# Editing a minibinder against dCTP deaminase

Target, dCTP deaminase: MLLSHTELLDLVDQRVIQNTTHDNVNGASIDVRLGATLLIERLYPSDQRPIVNLAARESPVLIPKPLDLYNGWVLEPGDFVLAATVETFHLPNDLCCEFKLKSSVARSGIEHSLAGWGDPGWSDATLTLELRNTLQHQALRLEPGMKIGQVIFWRLNTPVPDNASYSKRGQYNGQKLPQPSKGIR

Starting binder, 68 residues: GSAFKTAEDLRAFLRQALRQARAMAAQGIPPEGDLDREPENPDDALDYLFPPEQAQQYRDLLAELERQ

Computed backbone of the complex, before any changes:
Amino acid sequence: MLLSHTELLDLVDQRVIQNTTHDNVNGASIDVRLGATLLIERLYPSDQRPIVNLAARESPVLIPKPLDLYNGWVLEPGDFVLAATVETFHLPNDLCCEFKLKSSVARSGIEHSLAGWGDPGWSDATLTLELRNTLQHQALRLEPGMKIGQVIFWRLNTPVPDNASYSKRGQYNGQKLPQPSKGIR
Amino acid sequence: GSAFKTAEDLRAFLRQALRQARAMAAQGIPPEGDLDREPENPDDALDYLFPPEQAQQYRDLLAELERQ
């Protein structure tokens, strides 16, 4: 069942989502804000561009960059960044969540990857965001603390048993940073 | 303005930034501030997190919000 406004206020009070307030709770979502650090692709000369073998559990080299308060980070056309939410998540075994961009951010030409899912048992972690500027000619400025998206929550009819929970099988519990891929598997 | 409406809001953001910086430093990637280590005095945490001009921007905004 999709959680509504009053149920979402309860999640904030129960600290299922932390570093937020009731003011960020909409009718059926909770706004989330861009954290202080991005991961940016390392640049290579054109004759030294490596091939990252995802099947061999390799991942792209990304450089952490803190956001300037006013200058933020300028996404050039086609640029890709990893980011994390300010908010920290502590999902019980009967709750999952999904990230969506704010309409105004999406209408500005930012795309997010369709992997913004929080499994039951995913805990003590920020949500990693995968953001790309899809415009061909105009750069877009990201600022620290901006409302970048929103999260919707679903309660499961039956809790996930402990042996199948993200708390025992997940790769990203305790994640404070935007996290690059740990490889395909 | 900025995305921060109150001093409490900005302090919560900076606390999370510090948590992220600690995690990054533990992986061998310290923050870009002037201090090599997280200071014991929390008033100096901004100089650990950010270069001087950026640290001053956050400090000035926090002071402004606290006057409200």
């Amino acid at each position: 069942m999709l959680l509504s406004h009053t149920e979402l206020l309860d999640l904030v009070d129960q600290r299922v989502i932390q570093n937020t307030t009731h003011d960020n709770v909409n009718g059926a979502s909770i706004d989330v804000r861009l954290g202080a650090t991005l991961l940016i692709e390392r640049l290579y000369p054109s004759d030294q561009r490596p091939i990252v073998n995802l099947a061999a559990r390799e991942s792209p080299v990304l450089i952490p960059k803190p956001l300037d308060l006013y200058n933020g980070w300028v996404l050039e056309p086609g640029d890709f960044v990893l980011a994390a939410t300010v908010e920290t998540f502590h999902l019980p075994n009967d709750l999952c969540c999904e990230f969506k961009l704010k309409s105004s951010v999406a209408r500005s030409g930012i795309e997010h990857s369709l992997a913004g899912w929080g499994d039951p048992g995913w805990s003590d972690a920020t949500l990693t965001l995968e953001l790309r500027n899809t415009l061909q000619h105009q750069a877009l400025r990201l600022e620290p603390g901006m409302k970048i998206g929103q999260v919707i929550f679903w309660r499961l009819n039956t809790p996930v048993p402990d042996n199948a929970s993200y708390s025992k099988r997940g790769q990203y519990n305790g994640q404070k940073l935007p996290q690059p891929s740990k490889g395909i598997r | 303005g900025s995305a921060f409406k109150t001093a409490e809001d900005l302090r919560a953001f900076l606390r999370q930034a510090l948590r992220q910086a600690r995690a990054m430093a533990a992986q061998g990637i310290p923050p870009e501030g002037d201090l090599d280590r997280e200071p014991e005095n929390p008033d100096d945490a901004l100089d650990y997190l950010f270069p001087p001009e950026q640290a001053q921007q956050y400090r000035d905004l926090l002071a402004e919000l606290e006057r409200q």

The binder's first helix lay across the target's Gly35, Ala36 and Val86 and extended toward Lys176 and Leu177. Its N-terminal loop met the target's Pro144 and Gly145, while its later loops and third helix followed the target from Pro64 to Tyr70. All structures and binding effects described here come from computation, not measurement.

## Trial 1: Phe13 to Arg

Predicted binding after changing Phe13 to Arg was greatly reduced. In the binder's first helix, the phenyl ring had rested against the target's Gly35, Ala36, Val86, Pro144 and Gly145. The variant could not be placed reliably, perhaps because this largely nonpolar patch offers little compensation for burying a charge.

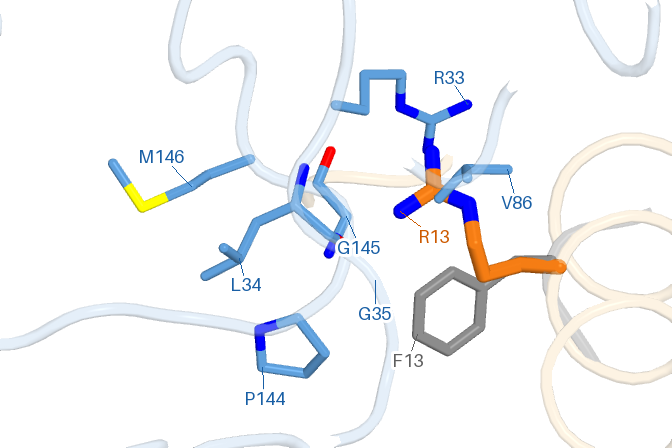
Phe13 to Arg, overlaid on the earlier pose near Gly35, Val86 and Pro144, with the old side chain gray, the new one orange and target residues blue. These views use one predicted model apiece and draw its polar contacts as dashes; a bond that most other predictions lack is treated as absent in the text.

## Trial 2: Phe4 to Arg and Gln54 to Glu

The modelled grip of the variant with Phe4 to Arg and Gln54 to Glu loosened sharply, and no dependable pose emerged. Phe4 had touched the target's Leu69, Pro144 and Gly145, and Gln54 its Asp68. Lost aromatic packing or repulsion between acids could each be responsible.

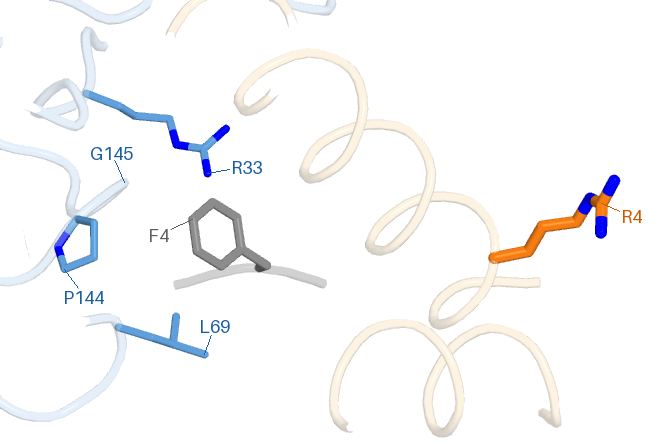
Phe4 to Arg, overlaid on the earlier pose beside target Leu69, Pro144 and Gly145.

## Trial 3: Gln20 to Arg

Once Gln20 became Arg, the binder was expected to hold far more loosely than the running best. This first-helix glutamine had hydrogen-bonded to the backbone of target Lys176 and touched Leu177. Arginine's placement was uncertain, but its length and positive charge may fit poorly here.

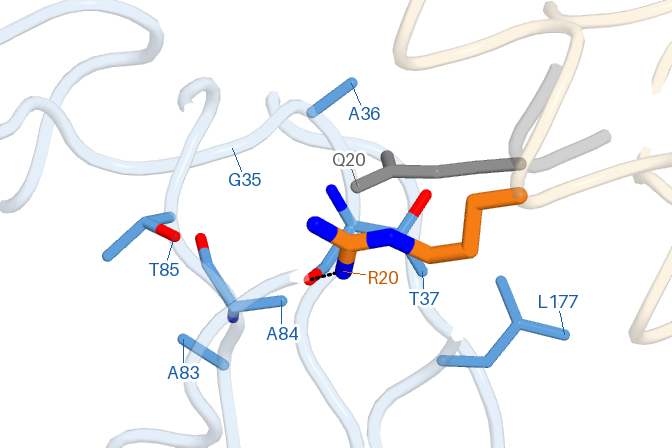
Gln20 to Arg, with target Ala36, Thr37 and Leu177.

## Trial 4: Gln20 to Glu

The Gln20 to Glu variant showed greatly improved binding in the prediction. Glutamate still touched target Leu177 but exchanged the hydrogen bond to Lys176 for bonds to the backbone and side chain of Thr37. A carboxylate can accept from both an amide NH and a hydroxyl, which plausibly explains the gain.

Elsewhere, binder Ala12 and Arg15 engaged target Asn19 and binder Ala3 reached Met146, while Tyr58 lost its hydrogen bond to the target's Leu67 backbone. This variant became the running best.

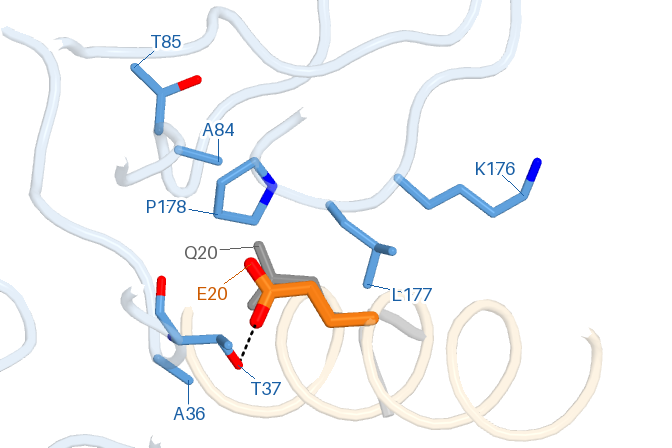
Gln20 to Glu, with target Thr37, Lys176 and Leu177.

## Trial 5: Phe13 to Asn

Phe13 was changed to Asn, and computed affinity fell steeply. No reliable pose replaced the one in which the ring covered the target's Gly35, Ala36, Val86 and Pro144. Since a neutral amide fared poorly, as arginine had, loss of the broad nonpolar face was the likely common cause.

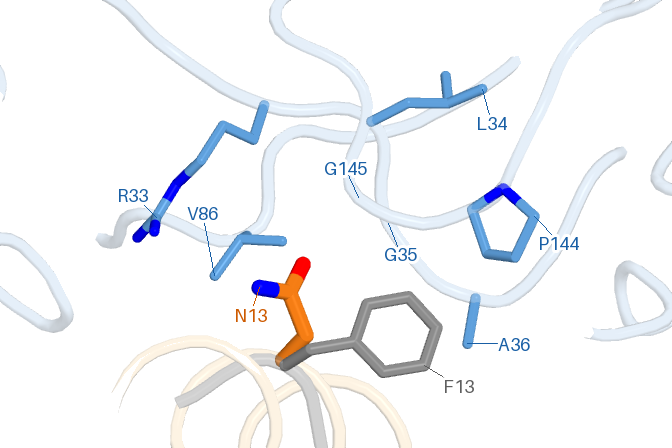
Phe13 to Asn, overlaid on the earlier pose among target Gly35, Ala36, Val86 and Pro144.

## Trial 6: Ala3 to Leu, Phe13 to Leu and Arg19 to Val

After Ala3 to Leu, Phe13 to Leu and Arg19 to Val, predicted binding was much weaker. Leu3 touched target Glu143 in place of Gly145, and Leu13 retained most of the ring's partners but missed Val86. Val19 gave up the salt bridge and backbone hydrogen bond that Arg19 made with target Asp124 in the running best. Any of these could have contributed.

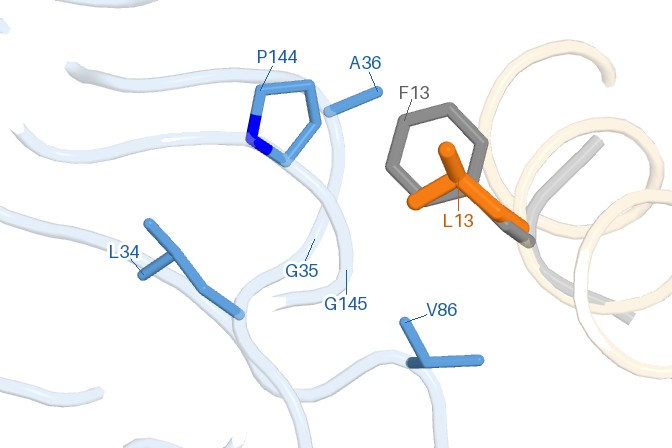
Phe13 to Leu, with target Gly35, Ala36, Val86 and Pro144.

## Trial 7: Glu20 to Trp

With Glu20 changed to Trp, the modelled grip slackened considerably. The indole spread over the target's Thr37, Leu39, Pro64, Leu177 and Pro178, but the hydrogen bonds to Thr37 vanished, as did those from binder Arg15 to Asn19 and binder Arg19 to the Asp124 backbone. Broader packing apparently could not replace well-matched polar contacts.

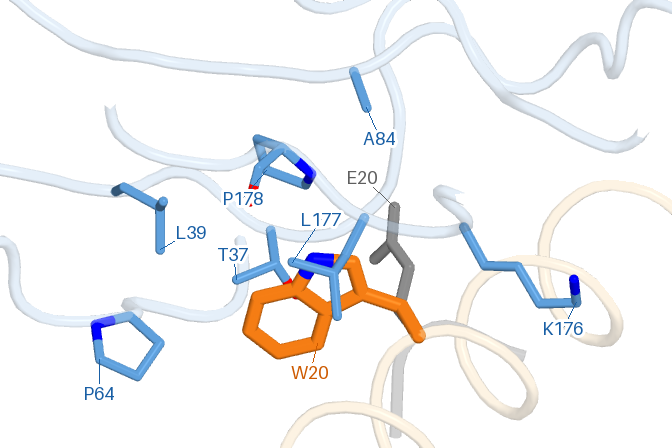
Glu20 to Trp, with target Thr37, Leu39, Pro64 and Leu177.

## Trial 8: Ala3 to Asn and Tyr58 to Ile

Given Ala3 to Asn and Tyr58 to Ile, the binder was predicted to hold less tightly than the running best. Asn3 added hydrogen bonds to target Glu143 and the Pro144 backbone, and Ile58, in the third helix, still touched Leu69. However, binder Phe4 lost Pro144, Phe13 lost Val86 and Gln54 lost Asp68, suggesting that the new bonds came with poorer seating overall.

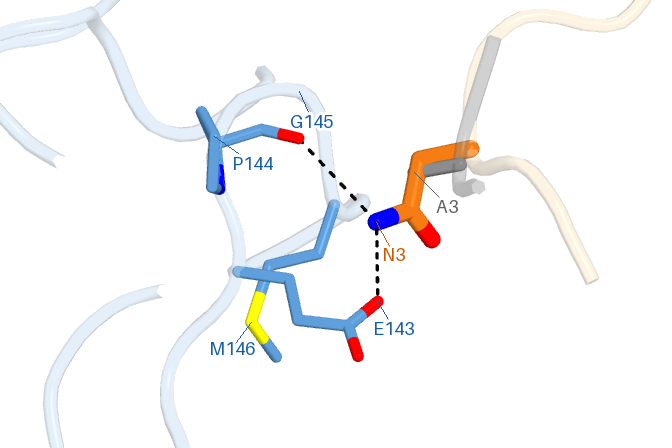
Ala3 to Asn, with target Glu143, Pro144, Gly145 and Met146.

## Trial 9: Ala3 to Leu and Arg19 to Trp

The variant combining Ala3 to Leu with Arg19 to Trp showed far weaker computed binding. Leu3 again left target Gly145 for Glu143. Trp19 lay against Thr88 and Lys176, removing a positive charge from beside that lysine but sacrificing the pairing with Asp124. As in trial 6, the effects at positions 3 and 19 could not be separated.

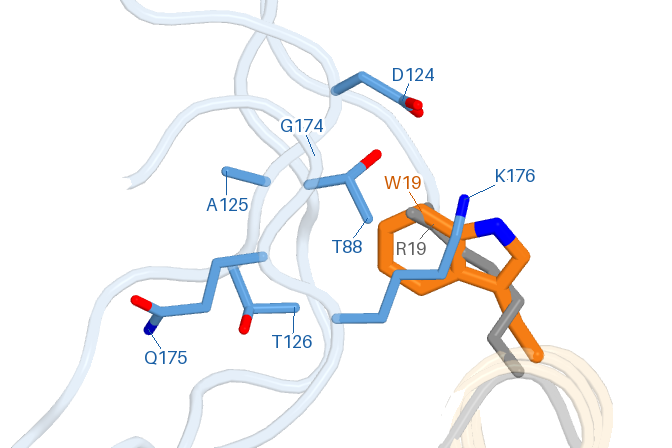
Arg19 to Trp, with target Thr88, Asp124 and Lys176.

## Trial 10: Ile29 to Val and Gln54 to Thr

Ile29 to Val and Gln54 to Thr were introduced, and predicted affinity dropped markedly. Either residue at loop position 29 only grazed target Pro64, while Thr54 turned a simple contact with Asp68 into a hydrogen bond. Binder Arg19 lost its bond to the Asp124 backbone, but other contacts were gained, leaving so large a decline unexplained.

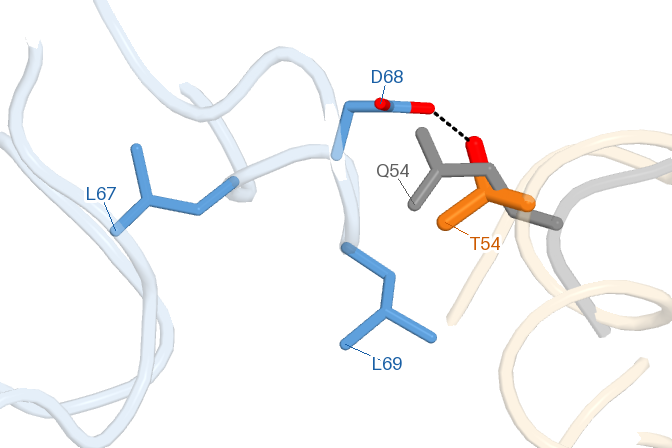
Gln54 to Thr, with target Leu67, Asp68 and Leu69.

## Trial 11: Arg19 to Asp, Glu20 to Gly and Ala23 to Ile

Computed binding after Arg19 to Asp, Glu20 to Gly and Ala23 to Ile was severely reduced, with no trustworthy pose. The edits put an acid where target Asp124 had found a positive partner, removed the carboxylate serving Thr37, and added bulk beside Lys176 and Leu177. Glycine may also have destabilized the helix.

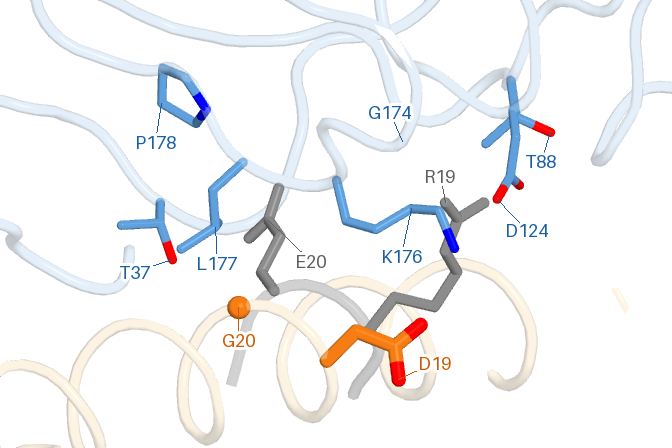
Arg19 to Asp and Glu20 to Gly, with target Thr37, Asp124, Lys176 and Leu177.

## Trial 12: Glu32 to Trp and Tyr58 to Trp

The predicted grip of the Glu32 to Trp and Tyr58 to Trp variant loosened. Loop residue Glu32 had touched target Pro66, whereas Trp32 found no lasting partner. Trp58 kept Leu69 and reached Pro144, and binder Phe50 picked up Pro66, yet this extra packing apparently did not offset the cost of the pair.

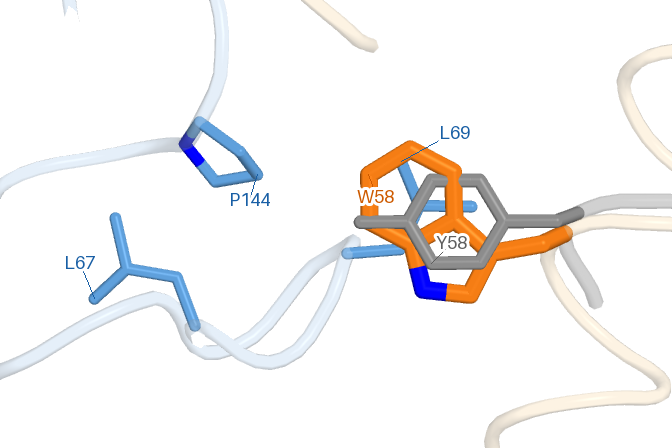
Tyr58 to Trp, with target Leu67, Leu69 and Pro144.

## Trial 13: Ala3 to Glu

Once Ala3 became Glu, the binder was expected to hold much less firmly than the running best. Glutamate kept target Met146, lost Gly145 and brought its charge close to Glu143. Repulsion probably contributed, and since leucine also lost Gly145, a small side chain may simply sit better against this loop.

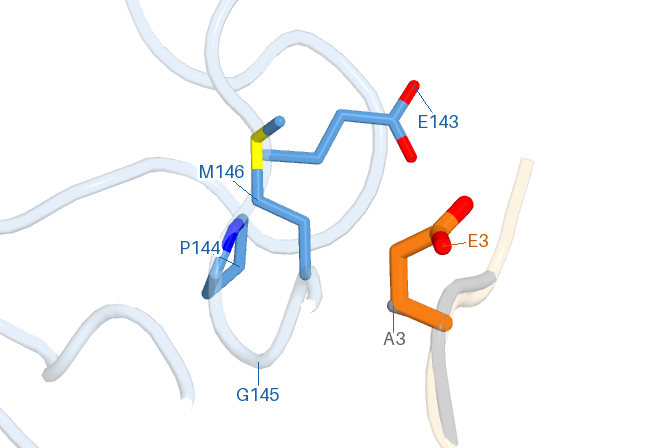
Ala3 to Glu, with target Glu143, Gly145 and Met146.

## Trial 14: Met24 to Phe and Asp44 to Glu

The Met24 to Phe and Asp44 to Glu variant showed improved predicted binding. The first-helix ring kept methionine's contacts with target Pro64 and Leu177 and added Thr37. Position 44, in the second helix, had no persistent target contact either way. Added packing was one possible cause, though neither edit was tested alone. Both passed into the running best.

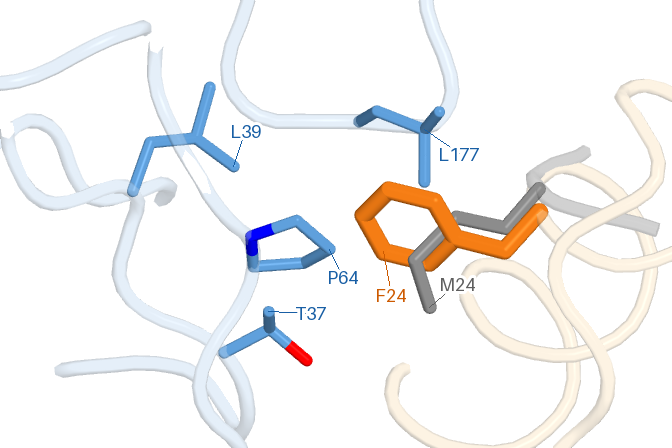
Met24 to Phe, with target Thr37, Pro64 and Leu177.

## Trial 15: Arg11 to Ser, Phe24 to Met and Glu38 to Arg

With Arg11 to Ser, Phe24 to Met and Glu38 to Arg, computed affinity rose, and this variant became the running best. The restored Met24 touched only target Pro64, and positions 11 and 38 stayed out of steady contact. Elsewhere, binder Glu32 formed a salt bridge with Lys65, Phe13 regained Gly145 and Leu49 met Pro66, although hydrogen bonds to target Gln175 and Asp68 disappeared.

The ring at position 24 was therefore dispensable in this combination. The noncontacting edits may have acted through the binder's shape or charge distribution.

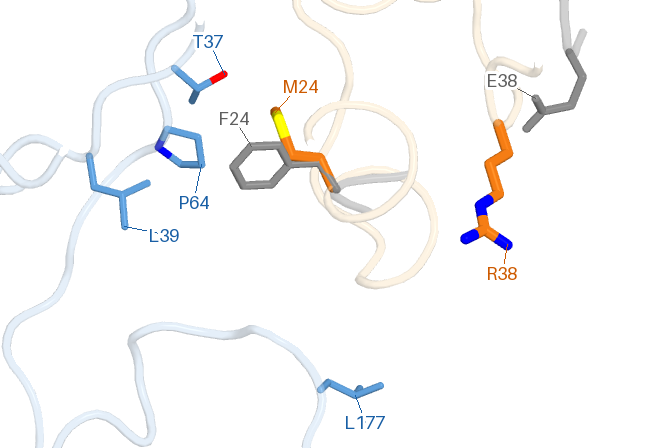
Phe24 to Met and Glu38 to Arg, with target Thr37, Pro64 and Leu177.

## Trial 16: Ala3 to Asp and Gln27 to Val

Following Ala3 to Asp and Gln27 to Val, modelled binding was greatly reduced. Asp3, like glutamate before it, lost target Gly145 and approached the similarly charged Glu143. Val27 gave up a faint contact with Gln179, and binder Glu32 lost its salt bridge to Lys65. The parallel with trial 13 suggested repulsion, without excluding a role for Val27.

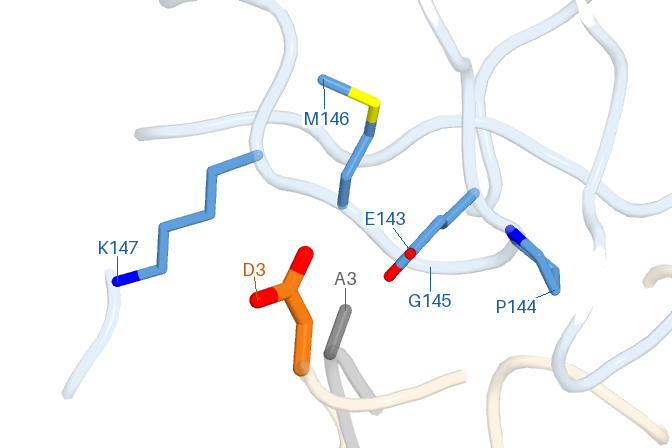
Ala3 to Asp, with target Glu143, Gly145 and Met146.

## The final design and the target's preferences

The best design came from trial 15 and was predicted to bind far better than the start, with a confidently modelled interface. It carried Arg11 to Ser, Gln20 to Glu, Glu38 to Arg and Asp44 to Glu.

Final binder: GSAFKTAEDLSAFLRQALREARAMAAQGIPPEGDLDRRPENPDEALDYLFPPEQAQQYRDLLAELERQ

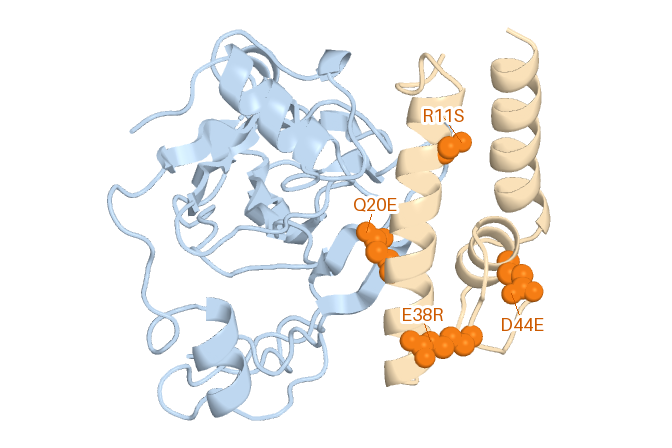
The final complex, with the target pale blue, the binder pale orange and side chains that differ from the start as orange spheres.

The predictions most clearly favored phenylalanine at binder position 13, covering the target's patch around Gly35, Val86 and Pro144, and glutamate at 20, accepting hydrogen bonds from Thr37. They also favored a small alanine at 3, against Gly145 and Met146.

On the weaker evidence of combined edits, they favored keeping binder Arg19 paired with Asp124, Glu32 near Lys65, Gln54 beside Asp68, and Phe4 and Tyr58 against Leu69. Position 24 accommodated either nonpolar side chain, methionine or phenylalanine, beside Pro64.

The changes to avoid, by these predictions, were a polar or charged residue at 13, arginine or tryptophan at 20, and an acid at 3 facing target Glu143. Extra bulk or a new hydrogen bond was no assurance of a predicted gain, especially where established contacts were lost.